The target was an ABM domain-containing protein from Bacillota.

Target sequence: MAIRKEKFTMIKVAAQNNIKADKIDEFIAIAKNLVAETRKYDAGCVRYELLQDVKNPQLLTMLEEWDDQEALNNHLLSQHFKDAMATFAGYLEKPGEINLYKTLA

Starting antibody Fv, numbered sequentially along each chain: VH: EVQLVQSGAEVKKPGASVKVSCKASGYTFTRRIIHWVRQAPGQGLEWIGGILPQRGGTIYRRKFQGRVTMTADTSTSTVYMELSSLRSEDTAVYYCARLTGISLAYWGQGTLVTVSS VL: DVQVTQSPSSLSASVGDRVTITCRSSQSPQNPYGLNGVSWYLHKPGKAPQLLIYETSNRASGVPDRFSGSGSGTDFTLTISSLQPEDFATYYCMQWDIADTTFGQGTKVEIK

Here is the predicted structure of the unmutated complex.
């Protein structure tokens, strides 16, 4: 009703993490499972990719695209996301940087 | 047309449990979060928690953790809120509401729960 | 838990008055995606709450132009530019965060 008149805009996310050097392999293993669970179960997930910086292996980014805000909200409530975040808390050198984008071109 | 239809009024004794239902129609039931909100007499709106029916993910306000359980039955497009160990201060009108974006655009009609000795 | 405080708790006004209600959150949202904003609801006895404003400043379908919302961070405002008889009600802001969804305590707008 109220929100149906507003066009839902695809949401793009870059979630960048600085991973402790001795935790990189563990992070990648857990993050791969998160990617698989997200792609399989989270309706509205358009893209969910784990990226590693080509020059700094400690910089790992989840590149995400969601159909709309509700799809992203559902992902944040999922058990697979919550489980991954709980594990990742010990792997970070510093708090992650998460940026949200709309597409201009 | 999105509709949320709740079960009827309940009268309970202190210490009992109550289970309120909210039957949803007019949208894809599994893809939208349903929240529960209550209003005690003379009080404001109080958020209780929410459930995503698809995989049963729940989140509860800390005040209610341990006393509230939310479940969903996808075959009937119905969510349930069960509140246990009832006290007189749990007397309230209980609403289900569907999250749309970050707001509650669609509301059930409310269910009066009265807890009296 | 996040606390959301509305001001004033109540007010008396006449038809035609400009009414301003504020909503302040005790802290910024805790979710890692930084998503925030408030929604505003109108609530009359015996009826379900009605969404007026979503995502801080967007009017819900069918809501008259006299209602507007603004704000950012922890501070948000609902304005009714010219109060009408049907606007005497209790107004709530709500802050959504995946970990902590919170209503303000309400603002009762009464006829003077």

All structures and binding effects described here were predicted, not measured.

## Step 1: VH 52 and 99, VL 60

VH L52H replaced a leucine resting on target N74. VH L99K and VL A60F changed residues that only grazed the target, at E70 and N73 and at A2, respectively. Following these mutations, the complex showed impaired predicted binding, and the starting design remained the reference. No reliable pose emerged, so contacts could not explain the loss.

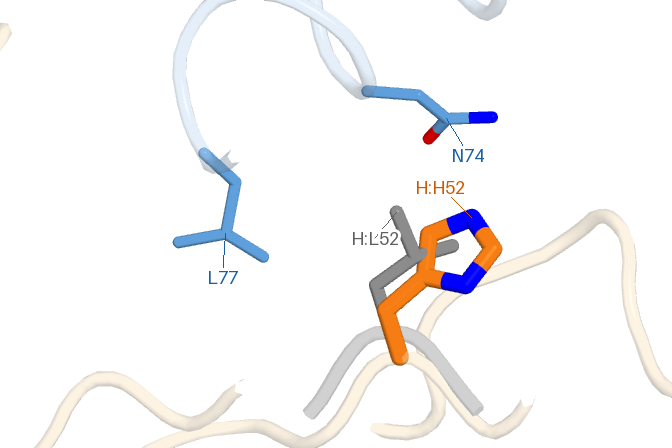
VH L52H overlaid on the reference pose, with the old side chain gray, the new one orange, and target N74 and L77 blue. Dashes in these pictures mark polar contacts in a single prediction; only those that persist from model to model count as bonds in the text.

## Step 2: VH 103, VL 33 and 61

VL Y33G removed a ring lying against target L72, L76, F81 and I98. VL S61T altered a contact with target K5, and VH S103R a residue without a steady partner. In our computational screen, the set was predicted to weaken binding and was dropped. The variant could not be placed reliably, but stripping the ring from a hydrophobic patch was a plausible cost.

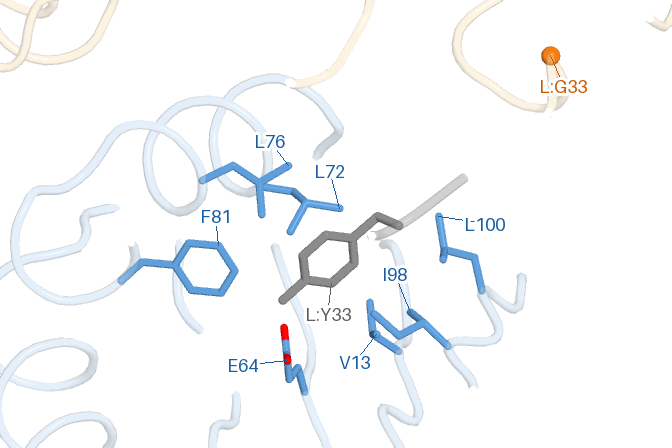
VL Y33G overlaid on the reference pose near target L72, L76, F81 and I98.

## Step 3: VH 57, VL 61

VH G57D added a side chain where glycine had brushed target L77, and VL S61L replaced the serine against target K5. The computed result was much tighter binding, making this the reference.

VH D57 packed against target L77 and S78 and hydrogen-bonded to the Q79 backbone. VL L61 met target M1 and I3 and formed a backbone hydrogen bond with A2. Elsewhere, VH L99 settled on target N73, while VH R55 lost its salt bridge to target E37. Aspartate may have suited the helix beginning at target Q79, since helix starts expose backbone NH groups, though neither mutation was tested alone.

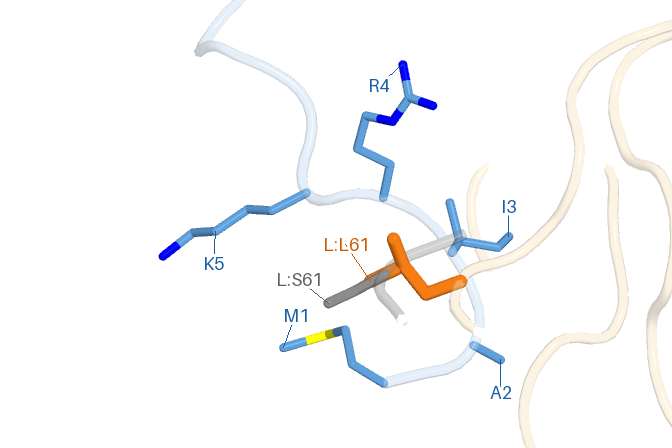
VL S61L beside target M1 through K5.

## Step 4: VH 101, VL 33

VH G101N changed a glycine whose backbone hydrogen-bonded to target E70 and N73, while VL Y33I replaced the ring on the hydrophobic patch. Following these mutations, modelled binding was severely impaired, and the reference stood. Without a dependable pose, crowding at the glycine site and a poor fit of branched isoleucine remained conjectures.

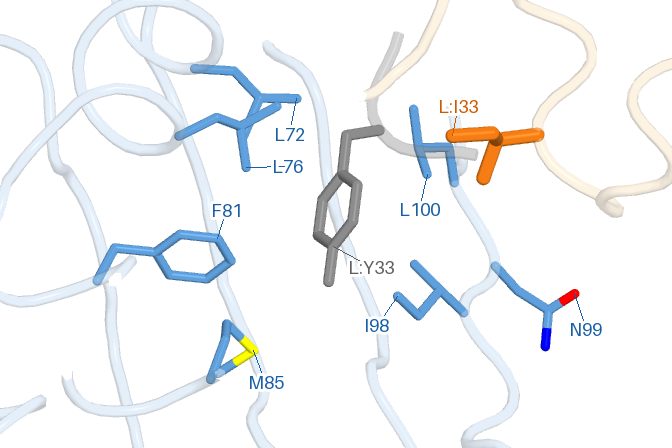
VL Y33I overlaid on the reference pose near target L72, L76, F81 and I98.

## Step 5: VH 33, VL 33

VH I33Q replaced an isoleucine against target N73 and L77, and VL Y33Q the tyrosine against target L72, L76, F81 and I98. Our screen predicted about the same binding, and neither was kept.

VH Q33 retained target L77 and hydrogen-bonded to N74 and the N73 backbone. VL Q33 reached only target L76 and I98. The new hydrogen bonds may have offset the reduced packing.

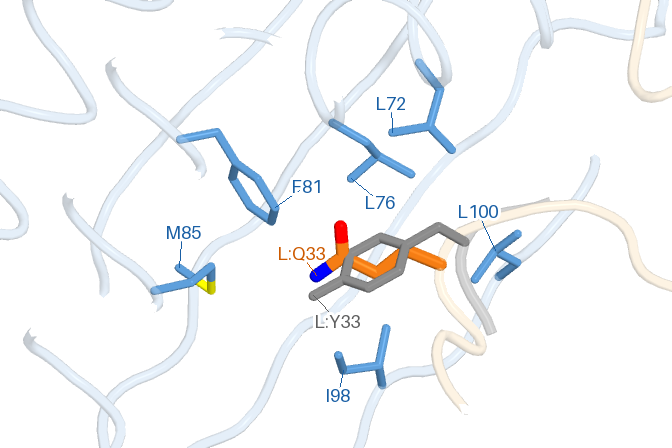
VL Y33Q with target L72, L76, F81 and I98.

## Step 6: VH 99, VL 98

VH L99V shortened a side chain touching target N73, and VL I98V one touching target L76 and L77. The calculation gave weaker binding, leaving the reference in place.

VH V99 merely skimmed target E70, and VL V98 kept only target L76. Although VL L35 gained contact with target L100, the valines probably filled the interface less well.

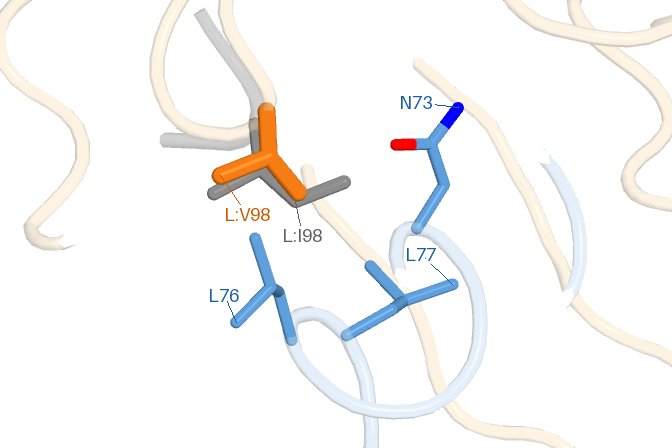
VL I98V with target N73, L76 and L77.

## Step 7: VH 32, VL 61

VH R32Y replaced an arginine that packed against target E70 and formed a salt bridge with it. VL L61S restored serine where leucine had engaged target M1, A2 and I3. Following these mutations, predicted binding improved, and both entered the reference.

VH Y32 still lay against target E70. VL S61 kept the backbone bond to target A2, packed against it and hydrogen-bonded to the M1 backbone. VL Y54 also gained a bond to the target R4 backbone. Neither the salt bridge nor the leucine appeared essential, and the added bonds along the target's N-terminus may have helped.

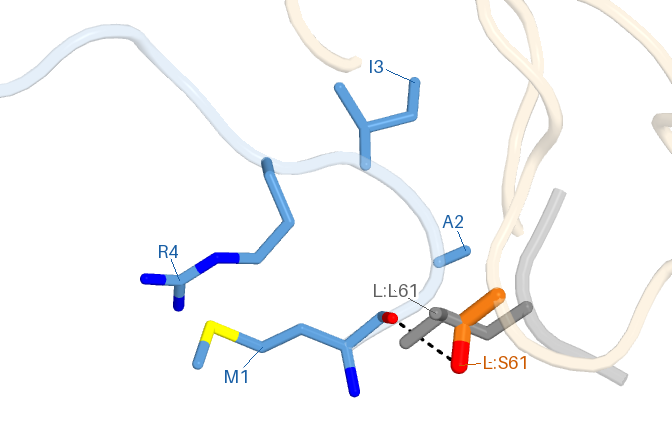
VL L61S beside target M1, A2, I3 and R4.

## Step 8: VH 59, VL 54

VH I59F enlarged a residue on target L77. VL Y54M replaced a framework tyrosine that touched target I3 and bonded to the R4 backbone. In our screen, the pair was predicted to weaken binding greatly and was set aside.

VH F59 still reached target L77, but VH D57 no longer did, and VL M54 had no stable contact. Losing the tyrosine's ring and hydroxyl, crowding near target L77, or both could have been responsible.

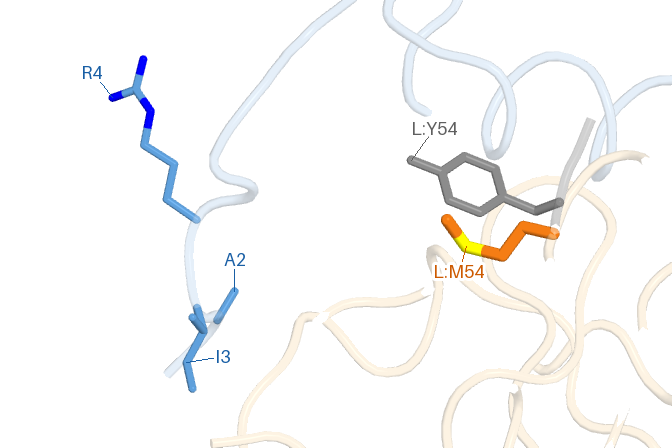
VL Y54M with target A2, I3 and R4.

## Step 9: VH 55, VL 98

VH R55S shortened an arginine lying on target Y41, and VL I98N put an amide in place of the isoleucine on target L76 and L77. Computed binding was essentially unaltered, so the reference stayed.

VH S55 made no lasting contact, and VL N98 touched only target L76. The lost contacts with target Y41 and L77 apparently mattered little at these positions.

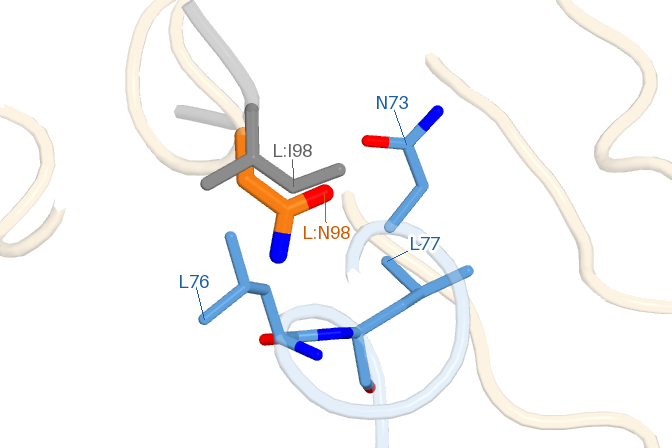
VL I98N with target N73, L76 and L77.

## Step 10: VH 102, VL 98

VH I102S replaced an isoleucine against target Q69, and VL I98E the one against target L76 and L77. Following these mutations, the modelled complex bound less well, and neither was retained.

VH S102 lost its contact, VL E98 kept only target L76, and contacts from VL L51 to target I3 and VL S61 to the target A2 backbone disappeared. Since asparagine had been tolerated at VL 98, the added charge or the lost VH packing seemed likelier causes than polarity alone.

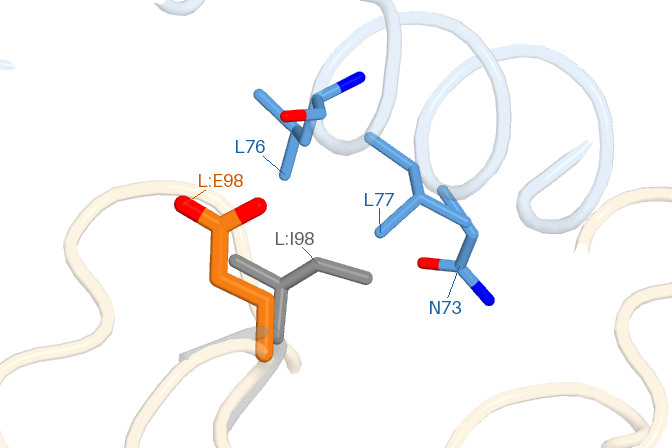
VL I98E with target N73, L76 and L77.

## Step 11: VH 32, VL 33

VH Y32N replaced the ring on target E70, and VL Y33N the ring on target L76, F81 and I98. Our screen predicted weaker binding, and the reference held.

VH N32 scarcely reached target E70, while VL N33 retained only target L76. Asparagine was probably too small to cover what the tyrosines had covered.

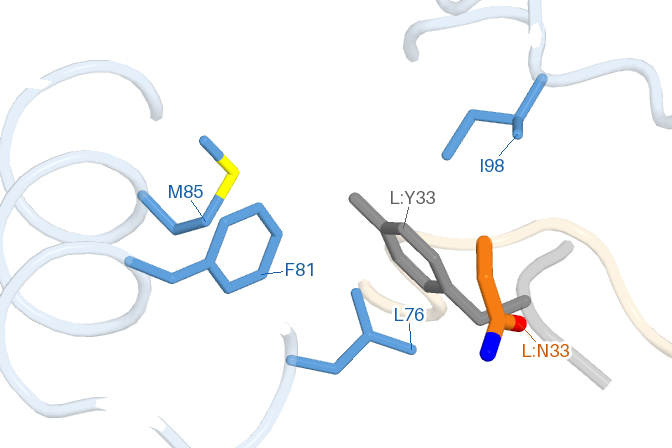
VL Y33N with target L76, F81, M85 and I98.

## Step 12: VH 57, 101 and 106

VH D57E lengthened the aspartate at target L77, S78 and Q79. VH G101H replaced the glycine bonded to target E70 and N73, and VH Y106I a tyrosine on target A2. The computed outcome was far weaker binding, and all were discarded.

The pose shifted. VH E57 kept target S78 and Q79 but lost L77, VH H101 lost the bond to target N73, and VH I106 had no steady partner. VH T58 also lost its bond to target K82. Bulk at VH 101 may have displaced the binder, though its effect was not isolated.

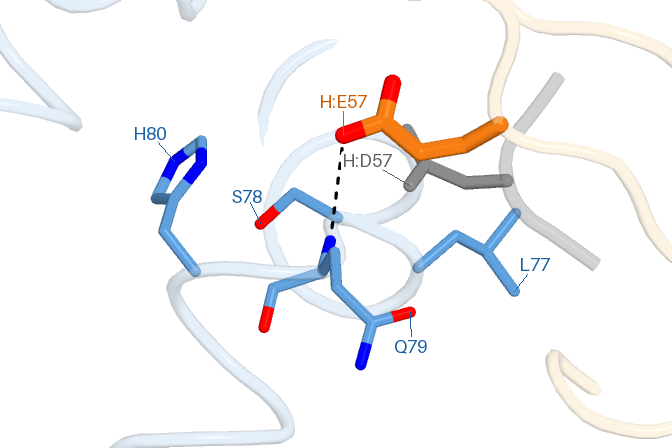
VH D57E with target L77, S78, Q79 and H80.

## Step 13: VH 54 and 99, VL 33

VH Q54F and VH L99Y put rings at sites of marginal contact, the first with target Y41 and the second with E70 and N73. VL Y33V replaced the ring on target L76, F81 and I98. Following these mutations, predicted binding fell sharply, and the reference was kept.

Both new rings made only glancing contact, and VL V33 touched target Q69 instead of the hydrophobic patch. Uncovering that patch probably contributed.

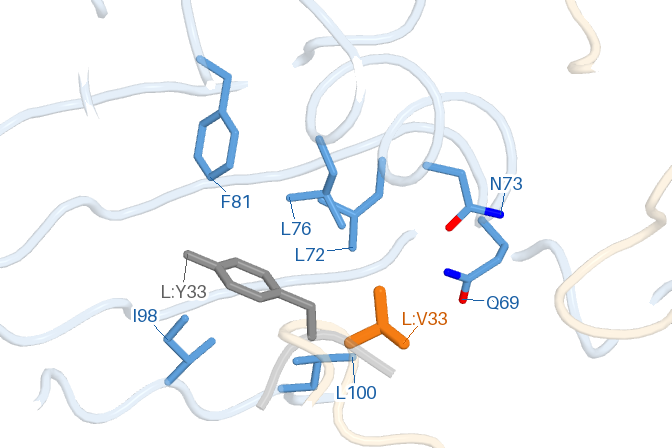
VL Y33V with target Q69, L76, F81 and I98.

## Step 14: VH 32, 33 and 101

VH Y32H changed the residue on target E70, VH I33L the one on target N73 and L77, and VH G101A the glycine bonded to target E70 and N73. In our screen, the combination was predicted to weaken binding markedly and was not carried forward.

VH H32 gained a hydrogen bond to target E70, but VH L33 and VH A101 both lost target N73. VL Y54 also lost its bond to target R4. Even a methyl group at VH 101 may have disturbed the fit, as may leucine's different branching.

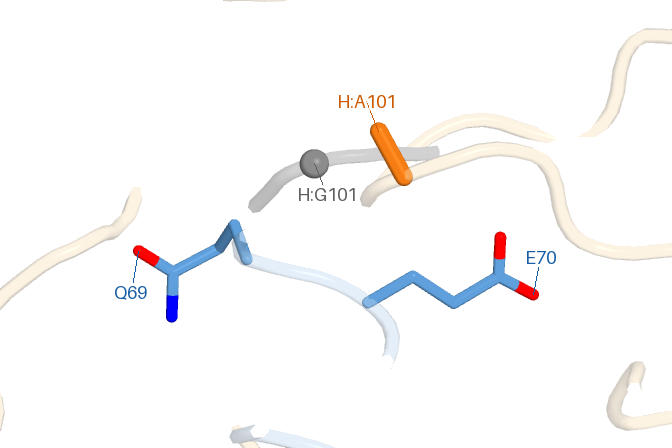
VH G101A with target Q69 and E70.

## Step 15: VH 54, VL 34 and 96

VH Q54N shortened a residue grazing target Y41, VL G34S changed one with no steady contact, and VL W96F reduced a ring against target N73. The calculation gave tighter binding, and this variant became the reference.

VH N54 still only grazed target Y41, VL S34 found no stable partner, and VL F96 touched target N73 lightly. These contacts did not explain the gain.

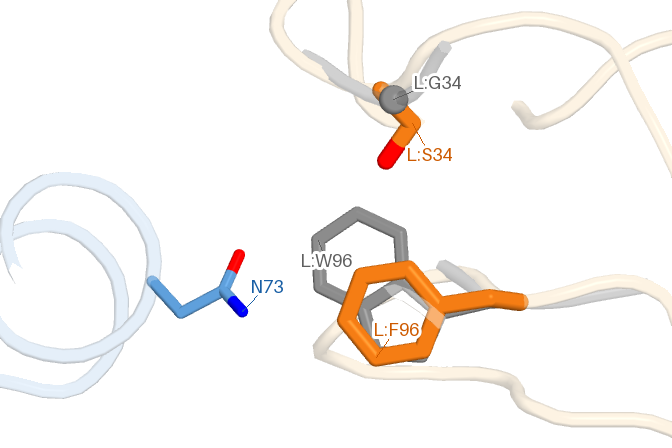
VL W96F and VL G34S with target N73.

## What the predictions favored

The best design came from step 15 and was predicted to bind far better than the start, with a confidently modelled interface. It carried VH R32Y, Q54N and G57D, and VL G34S and W96F.

Final sequence: VH: EVQLVQSGAEVKKPGASVKVSCKASGYTFTRYIIHWVRQAPGQGLEWIGGILPNRGDTIYRRKFQGRVTMTADTSTSTVYMELSSLRSEDTAVYYCARLTGISLAYWGQGTLVTVSS VL: DVQVTQSPSSLSASVGDRVTITCRSSQSPQNPYSLNGVSWYLHKPGKAPQLLIYETSNRASGVPDRFSGSGSGTDFTLTISSLQPEDFATYYCMQFDIADTTFGQGTKVEIK

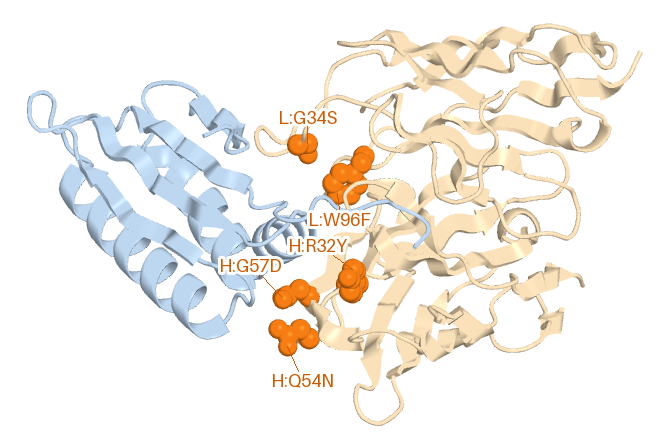
The final complex, with the target pale blue, the binder pale orange, and side chains differing from the start as orange spheres.

Every step combined mutations, so preferences at single positions remained inferences. Along target E70 to Q79, the predictions favored glycine at VH 101 for close backbone hydrogen bonding, aspartate at VH 57, tyrosine at VH 32, and isoleucines at VH 33 and 59. The hydrophobic patch of target L76, F81 and I98 was best covered by tyrosine at VL 33. The target's N-terminus suited side chains able to pack and hydrogen-bond to its backbone, such as VL Y54 and S61. VH R55 appeared dispensable, and VL 98 tolerated asparagine.

The predictions argued most consistently against adding a side chain at VH 101, since every variant with one fared far worse. They also disfavored variants that lost VL Y54, placed an acid at VL 98, or trimmed VH L99 or I102. Replacing VL Y33 held level only with glutamine, alongside new hydrogen bonds from VH Q33.